# Substitutions in a nanobody directed at small, acid-soluble spore protein H

Target, small, acid-soluble spore protein H from Bacillales: MNTQRAKEIAESPRMIHVTYNGMPIFIQHVDEEQDMARIYPLDNPEHEQEVPVRQLKEENKEHF

Starting nanobody (VHH): AVQLQASGGGFVQPGGSLRLSCAASGFTVSTYTIGWFRQAPGKEREFVSAIRANGDRTYYADSVKGRFTISRDNSKNTVYLQMNSLRAEDTATYYCAAVKYNPIDVYDPSEYDYWGQGTQVTVSS

This is the structural model for those sequences.
Amino acid sequence: MNTQRAKEIAESPRMIHVTYNGMPIFIQHVDEEQDMARIYPLDNPEHEQEVPVRQLKEENKEHF
Amino acid sequence: AVQLQASGGGFVQPGGSLRLSCAASGFTVSTYTIGWFRQAPGKEREFVSAIRANGDRTYYADSVKGRFTISRDNSKNTVYLQMNSLRAEDTATYYCAAVKYNPIDVYDPSEYDYWGQGTQVTVSS
């Protein structure tokens, strides 16, 4: 996804379905200057990592 | 054992200010999303404001934007709601609530696992 969309998702009051390599994640922060995102797995929230925003995928309109 | 204590309510004239406190015990407040909700007699509980876990992202109901400010003081394990320019319509019992990490829908009271006792805010001339 692009960085502007990632920031919109991160700011949303309702969690939008996003994956990193097929893993459901939450976007904690987006660094617009570096096009990086701090994320965590929904199943393991203590394991934050930084990944390129381009590697995140917004999934379909299905509910969680 | 998670406990929340809401305090700081009272009587105030229209245009006045109050600061509500939500003191947490049994958990570290920074890892929880904290929400403020209010309920007037005969009305449904409504969302007022929230601050997300592990960050400073905040949300406000349209009716309070620009007047209320939510904040967190991790050193006191407490979340605050600064209420300015109070109106008669703000009269309600105010509740703080908590859920670990981040809820699917910040606005939805059913997403919050822990609830404090309410504190009464009355805005009247």

The site comprised the end of a target helix (Ala10, Glu11), the following loop (Ser12 to Met15), a strand surface bearing Phe26, Gln28 and Tyr40, and a loop containing Pro45 and Glu46. The nanobody met it with two of its binding loops, CDR2 and CDR3. Residues were numbered sequentially along each chain, without an antibody numbering scheme.

Each step introduced substitutions into the running best, which was initially the starting nanobody. All structures and effects on binding were computed rather than measured, and may be mistaken.

## Step 1. Positions 30 and 102

Ser30 to Tyr in CDR1, with Asn102 to Arg in CDR3, was computed to be unfavorable. Ser30 had made no stable contact, whereas Asn102 had rested against target Phe26 and hydrogen-bonded to target Tyr40. Arginine may have been too long for that arrangement, but the variant could not be placed reliably. The starting design was retained.

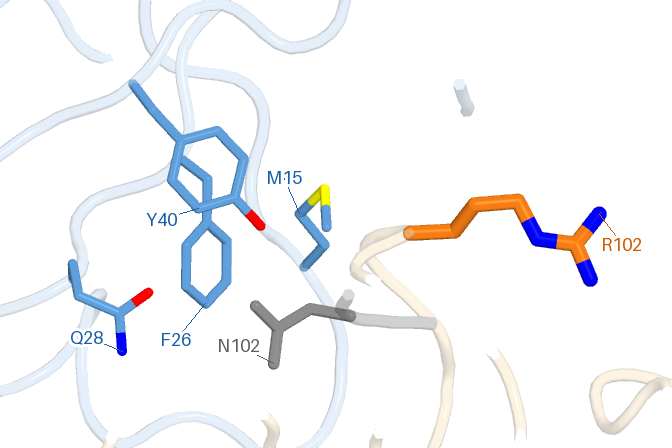
Asn102 to Arg, overlaid on the earlier pose, with the old side chain gray, the new one orange, and target Met15, Phe26, Gln28 and Tyr40 blue. Each close-up shows one of several predicted models, with close polar atoms joined by dashes; the discussion ignores those that don't recur across predictions.

## Step 2. Positions 57 and 102

A variant combining Arg57 to Lys in CDR2 with Asn102 to Arg was expected to be a weaker binder. Arg57 had lain against the target helix and hydrogen-bonded to the backbone of target Ala10 and Gln28. Lysine preserves the charge but lacks arginine's branched hydrogen-bonding group. No dependable pose emerged to show which substitution mattered.

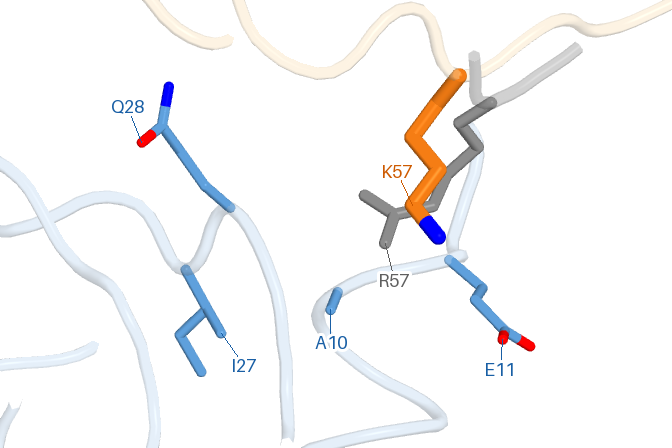
Arg57 to Lys beside target Ala10, Glu11, Ile27 and Gln28.

## Step 3. Positions 54 and 102

Asn54 to Lys in CDR2, with Asn102 to Asp, was computed to be favorable and gave the new running best. Lys54 lay against target Glu48 and formed a salt bridge with it, while the backbone hydrogen bonds from binder positions 53 and 54 to target Gln28 disappeared. Asp102, close to asparagine in shape, kept the contacts with target Phe26 and Tyr40. The new charge pair plausibly contributed, although neither substitution was tested alone.

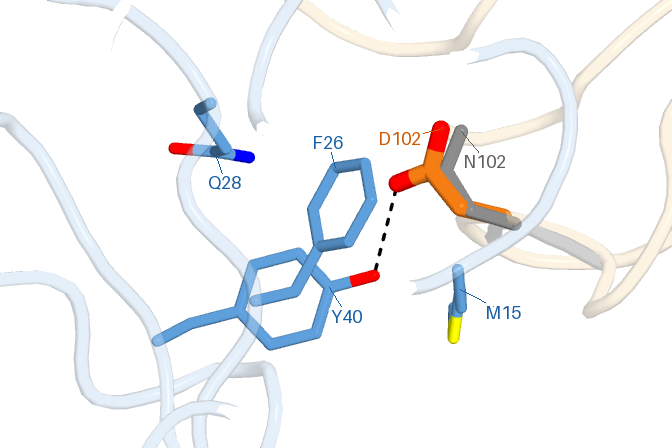
Asn102 to Asp among target Met15, Phe26, Gln28 and Tyr40.

## Step 4. Position 55

With Gly55 to Val in CDR2, the nanobody was expected to be a stronger binder, and the substitution was carried forward. Glycine had no persistent contact, and valine only grazed target Gln28 and Arg38. Such light contact explained little; the branched side chain may have filled some space at the rim or restrained the loop.

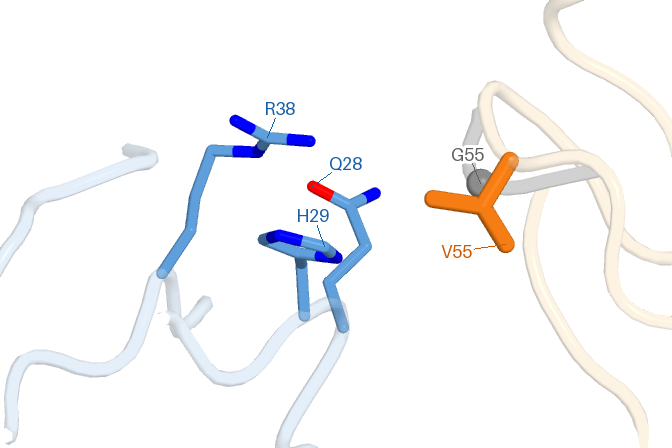
Gly55 to Val near target Gln28, His29 and Arg38.

## Step 5. Positions 30 and 104

Pairing Ser30 to Tyr with Ile104 to Lys in CDR3 was computed to be favorable, and both entered the running best. Tyr30, like serine, made no lasting contact. Lys104 preserved the backbone-to-backbone hydrogen bond with target Met15 but lost isoleucine's packing against target Phe64. The contacts did not account for the gain.

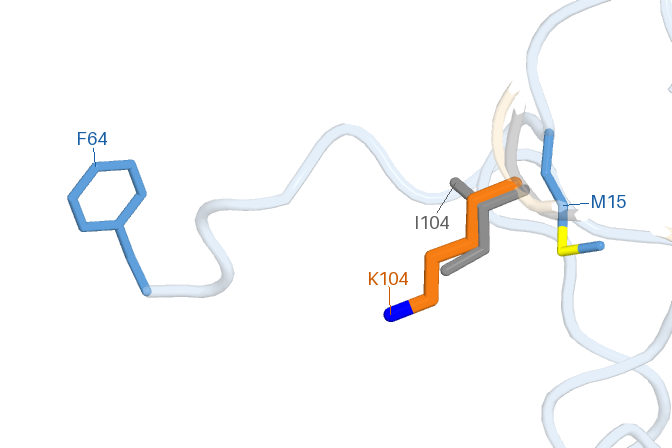
Ile104 to Lys with target Met15 and Phe64.

## Step 6. Positions 52 and 55

Arg52 to Ser and Val55 to Ile, both in CDR2, gave a design expected to be a much weaker binder. Arg52 had hydrogen-bonded to the backbone of target Ser12 while lying against target Phe26, a span probably beyond serine's reach. Val55 had been peripheral, but the variant's placement was uncertain, and crowding by isoleucine could not be excluded.

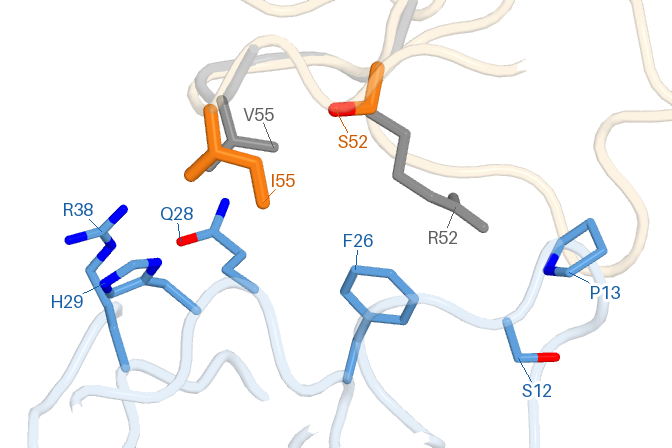
Arg52 to Ser and Val55 to Ile, overlaid on the earlier pose, near target Ser12, Phe26, Gln28 and Arg38.

## Step 7. Positions 57 and 104

Together, Arg57 to Asn and Lys104 to Tyr were computed to be unfavorable. Asn57 still hydrogen-bonded to the backbone of target Ala10, but lost the bond to target Gln28 and the packing along the helix. Tyr104 kept the backbone bond to target Met15 and added packing there, which apparently did not compensate for the shorter side chain at 57.

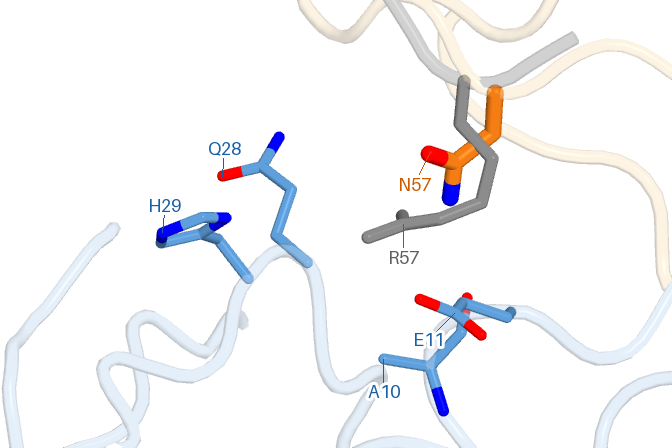
Arg57 to Asn beside target Ala10, Glu11, Gln28 and His29.

## Step 8. Positions 57 and 102

The combination of Arg57 to Ser and Asp102 to Arg was computed to be strongly unfavorable. Ser57 merely brushed target Glu11. Arg102 stayed against target Phe26 but exchanged the bond to target Tyr40 for bonds to the target backbone at Ile9, Ala10, Ser12 and Ile27.

Binder Arg52 also shifted, leaving target Ser12 and Phe26 for the backbone sites that Arg57 had held. The added hydrogen bonds thus came with a rearrangement that seemed to suit the site poorly.

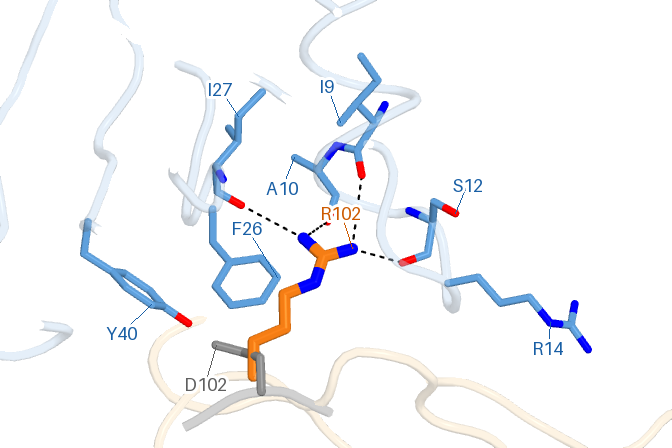
Asp102 to Arg among target Ile9, Ala10, Ser12, Phe26, Ile27 and Tyr40.

## Step 9. Positions 59 and 103

After Tyr59 to Pro in CDR2 and Pro103 to Ser in CDR3, the nanobody was expected to be a far weaker binder. Tyr59 had covered target Glu11, Ser12 and Pro13 and hydrogen-bonded to the backbone there; Pro103 had only skimmed target Met15. No trustworthy pose was obtained. Loss of the phenol ring could have been responsible, as could altered loop geometry from adding one proline and removing another.

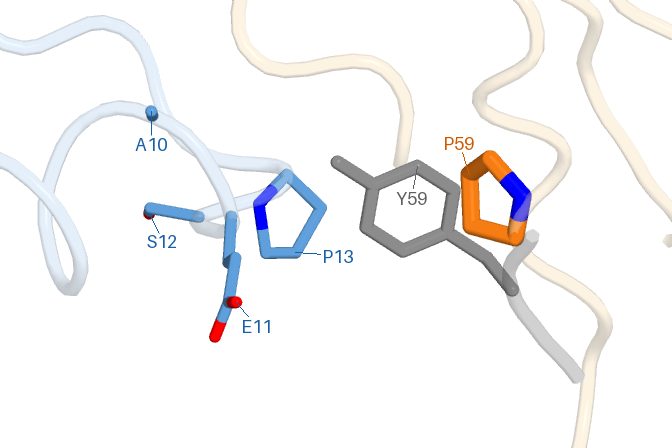
Tyr59 to Pro beside target Ala10, Glu11, Ser12 and Pro13.

## Step 10. Positions 52 and 57

Arg52 to Thr with Arg57 to Lys was computed to be highly unfavorable. Both arginines had hydrogen-bonded to the target backbone, and the variant had no well-defined placement. Threonine probably lacked the reach, and lysine the flat guanidinium group, to reproduce those interactions, though their separate effects were unresolved.

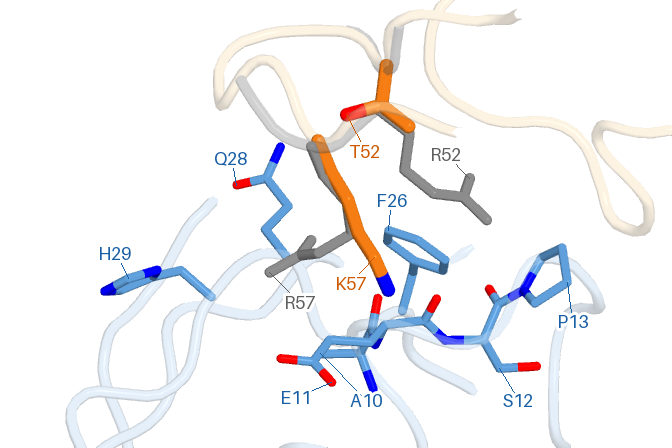
Arg52 to Thr and Arg57 to Lys, overlaid on the earlier pose, near target Ala10, Ser12, Phe26 and Gln28.

## Step 11. Positions 52 and 54

The design carrying Arg52 to Tyr and the reversion Lys54 to Asn was expected to be a much weaker binder. Its orientation on the target was uncertain. Neutral asparagine could not keep the salt bridge to target Glu48, and a rigid tyrosine ring may have been unable to engage target Ser12 and Phe26 as arginine had.

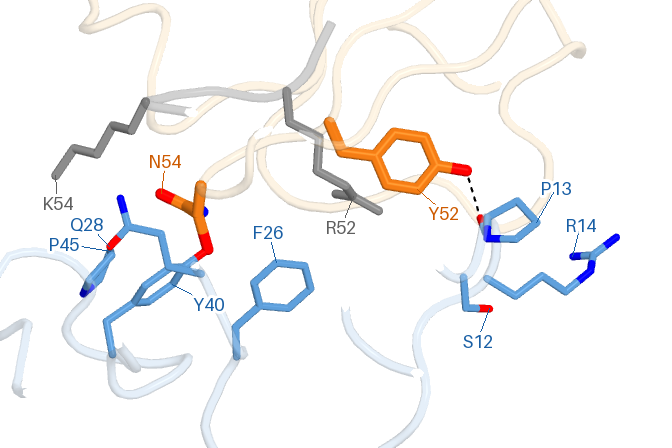
Arg52 to Tyr and Lys54 to Asn near target Ser12, Phe26, Gln28 and Tyr40.

## Step 12. Positions 54 and 101

Lys54 to Gly, together with Tyr101 to Gly in CDR3, was computed to be strongly unfavorable. The substitutions removed the side chains that had paired with target Glu48 and rested on target Pro45, respectively, and no reliable complex resulted. The glycines may also have loosened both loops.

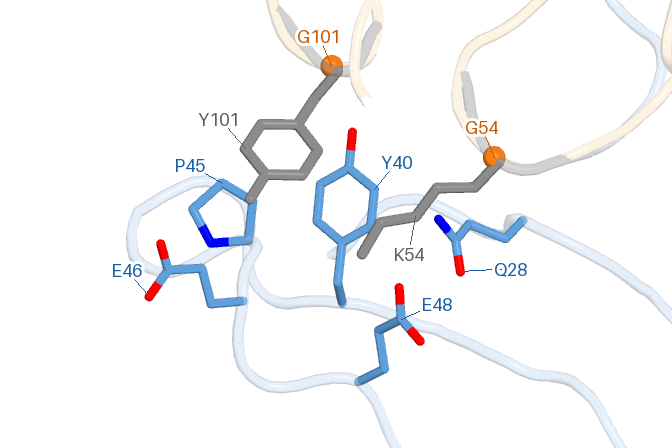
Lys54 to Gly and Tyr101 to Gly, overlaid on the earlier pose, near target Pro45, Glu46 and Glu48.

## Step 13. Positions 57 and 106

With Arg57 to Trp and, in CDR3, Val106 to Gly, the nanobody was expected to be a far weaker binder. It adopted a different pose, with Trp57 against target His17, Glu59, Asn60 and Lys61. Val106 had packed against target Pro13 and shared a backbone hydrogen bond with it, whereas Gly106 only grazed target Phe64. The tryptophan's new contacts therefore came at the expense of the original fit.

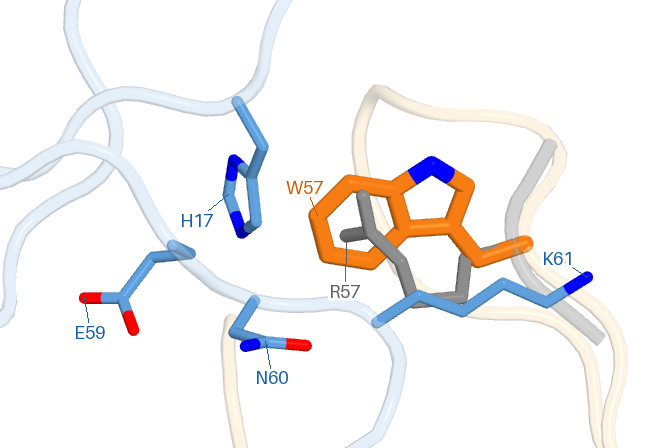
Arg57 to Trp, with the old binder overlaid on the new pose, near target His17, Glu59, Asn60 and Lys61.

## Step 14. Position 105

Asp105 to Asn in CDR3 was computed to be roughly neutral and was not adopted. Asp105 had lain against target Arg14 and formed a salt bridge with it. Asparagine kept the packing without the charge pair, suggesting that this salt bridge added little to predicted binding.

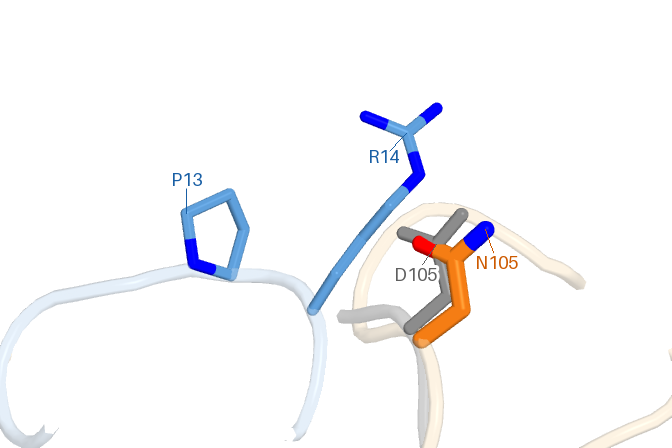
Asp105 to Asn beside target Pro13 and Arg14.

## Step 15. Positions 59 and 104

Tyr59 to Leu and Lys104 to Phe yielded a variant expected to be a weaker binder. Leu59 still touched target Pro13 but, lacking a hydroxyl, lost the bonds to the backbone of target Glu11 and Ser12. Binder Arg57 also lost its packing against Glu11. Phe104 retained the backbone bond and contacted target Met15 and Phe64, yet this hydrophobic contact seemed insufficient to offset the losses.

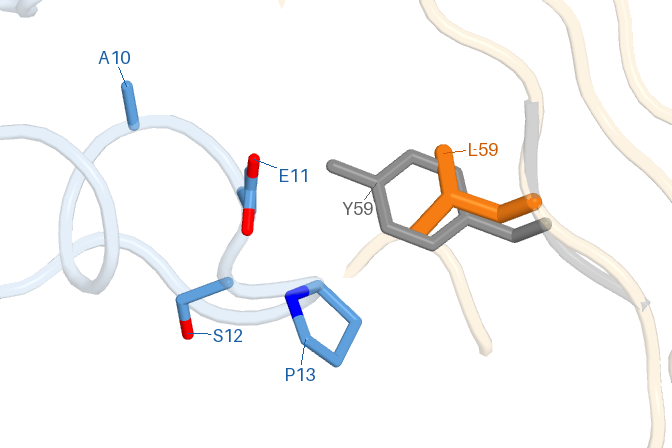
Tyr59 to Leu beside target Ala10, Glu11, Ser12 and Pro13.

## Step 16. Positions 54 and 101

Combining Lys54 to Leu with Tyr101 to Gly was computed to be highly unfavorable. Leucine offered bulk but no charge for target Glu48, and the ring that had met target Pro45 was again absent. The pose remained undetermined. Because step 12 shared Gly101, neither step isolated the role of position 54.

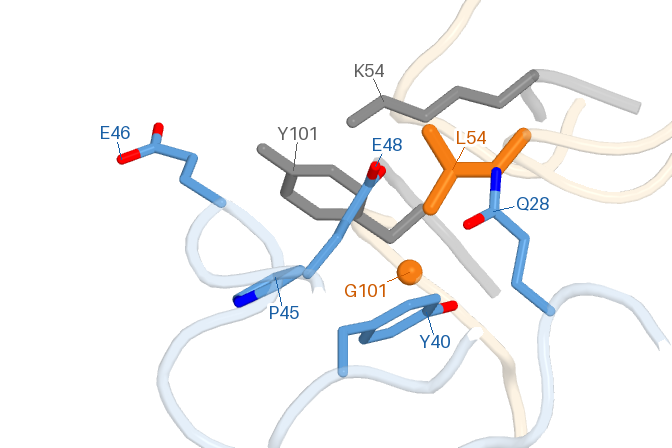
Lys54 to Leu and Tyr101 to Gly near target Tyr40, Pro45, Glu46 and Glu48.

## Step 17. Positions 59 and 104

A nanobody bearing Tyr59 to Asn and Lys104 to Glu was expected to be a much weaker binder. Asn59 scarcely reached target Glu11 and Pro13, and binder Arg52 lost its hold on target Ser12 and Phe26. Glu104 kept the backbone bond to target Met15 and packed against it. Tyr59 may have helped to position Arg52, although the charge reversal at 104 could also have contributed.

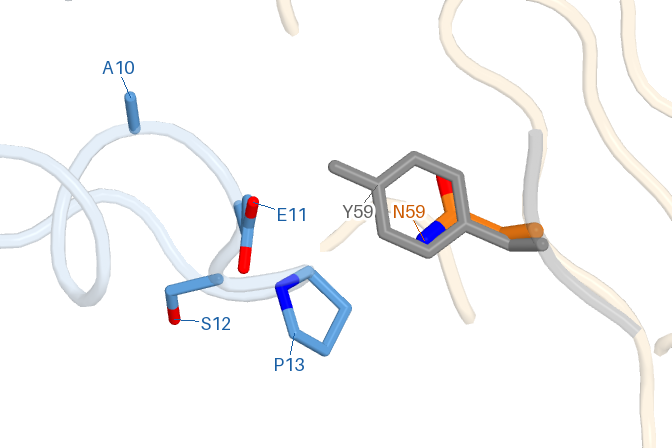
Tyr59 to Asn beside target Ala10, Glu11, Ser12 and Pro13.

## Step 18. Position 102

On its own, Asp102 to Val was computed to be unfavorable. Valine nestled against target Met15 and Phe26 but could not keep the hydrogen bond to target Tyr40. Binder Lys54 gained contacts with target Tyr40 and Pro45 without rescuing the design. This suggested that a short polar side chain suited position 102 better than a hydrophobic one of similar size.

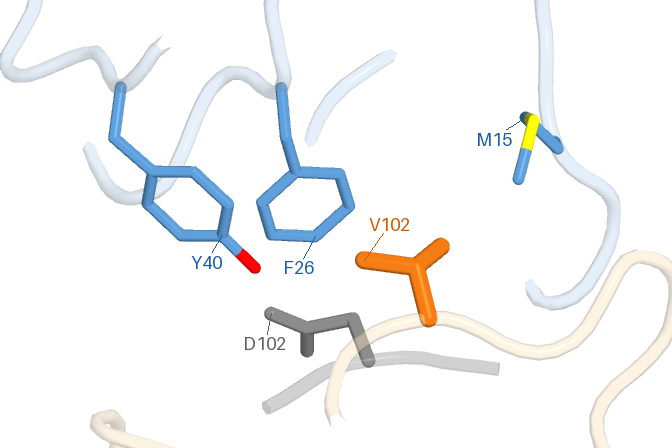
Asp102 to Val among target Met15, Phe26 and Tyr40.

## Step 19. Positions 102 and 105

Asp102 to Arg with Asp105 to Pro was computed to be strongly unfavorable. Asp102 had engaged target Phe26 and Tyr40, and Asp105 target Arg14; the variant could not be positioned with confidence. Since the charge at 105 had appeared dispensable, likelier causes were arginine's size and charge or proline's constraint on the CDR3 backbone.

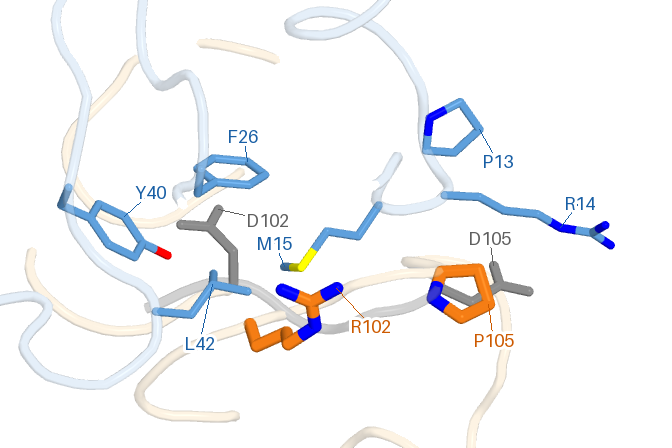
Asp102 to Arg and Asp105 to Pro, overlaid on the earlier pose, near target Arg14, Met15, Phe26 and Tyr40.

## Final design and predicted preferences of the target

The best design overall was the one reached in step 5: AVQLQASGGGFVQPGGSLRLSCAASGFTVYTYTIGWFRQAPGKEREFVSAIRAKVDRTYYADSVKGRFTISRDNSKNTVYLQMNSLRAEDTATYYCAAVKYDPKDVYDPSEYDYWGQGTQVTVSS

It carried Ser30 to Tyr, Asn54 to Lys, Gly55 to Val, Asn102 to Asp and Ile104 to Lys. It was expected to be a far stronger binder than the starting nanobody, and its interface was predicted with moderate confidence.

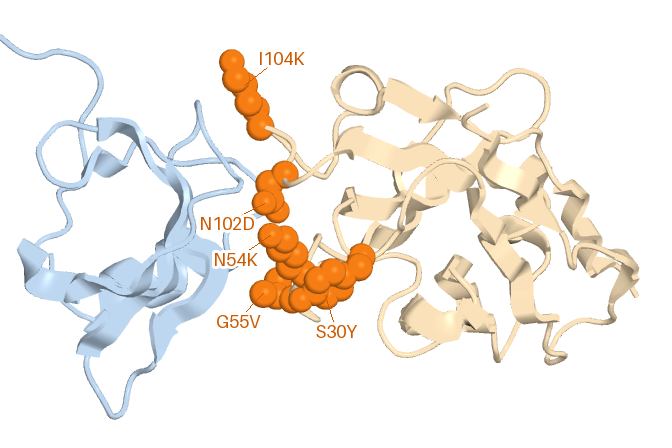
The final complex, with the target pale blue, the binder pale orange, and side chains that differ from the start as orange spheres.

The predictions favored a binder that hydrogen-bonded to the target's exposed backbone from Ala10 to Met15 while covering its Pro13 and Phe26. In CDR2, this called for long arginines at 52 and 57 and tyrosine's ring and hydroxyl at 59, although these preferences were inferred from paired substitutions. The favored loop also had a positive side chain at 54, facing target Glu48, and valine rather than glycine at 55.

In CDR3, the predictions favored a short polar residue at 102 that could bond to target Tyr40, alongside Tyr101 against target Pro45 and Val106 and Tyr107 against target Pro13. Position 104 kept its backbone bond to target Met15 with every side chain tried, and position 105 accepted either aspartate or asparagine.

Changes to avoid, on these predictions, were replacing Arg52, Arg57 or Tyr59, placing arginine or valine at 102, and introducing glycine or proline at contacting positions. Extra packing against target Met15 never made up for hydrogen bonds lost in the same variant.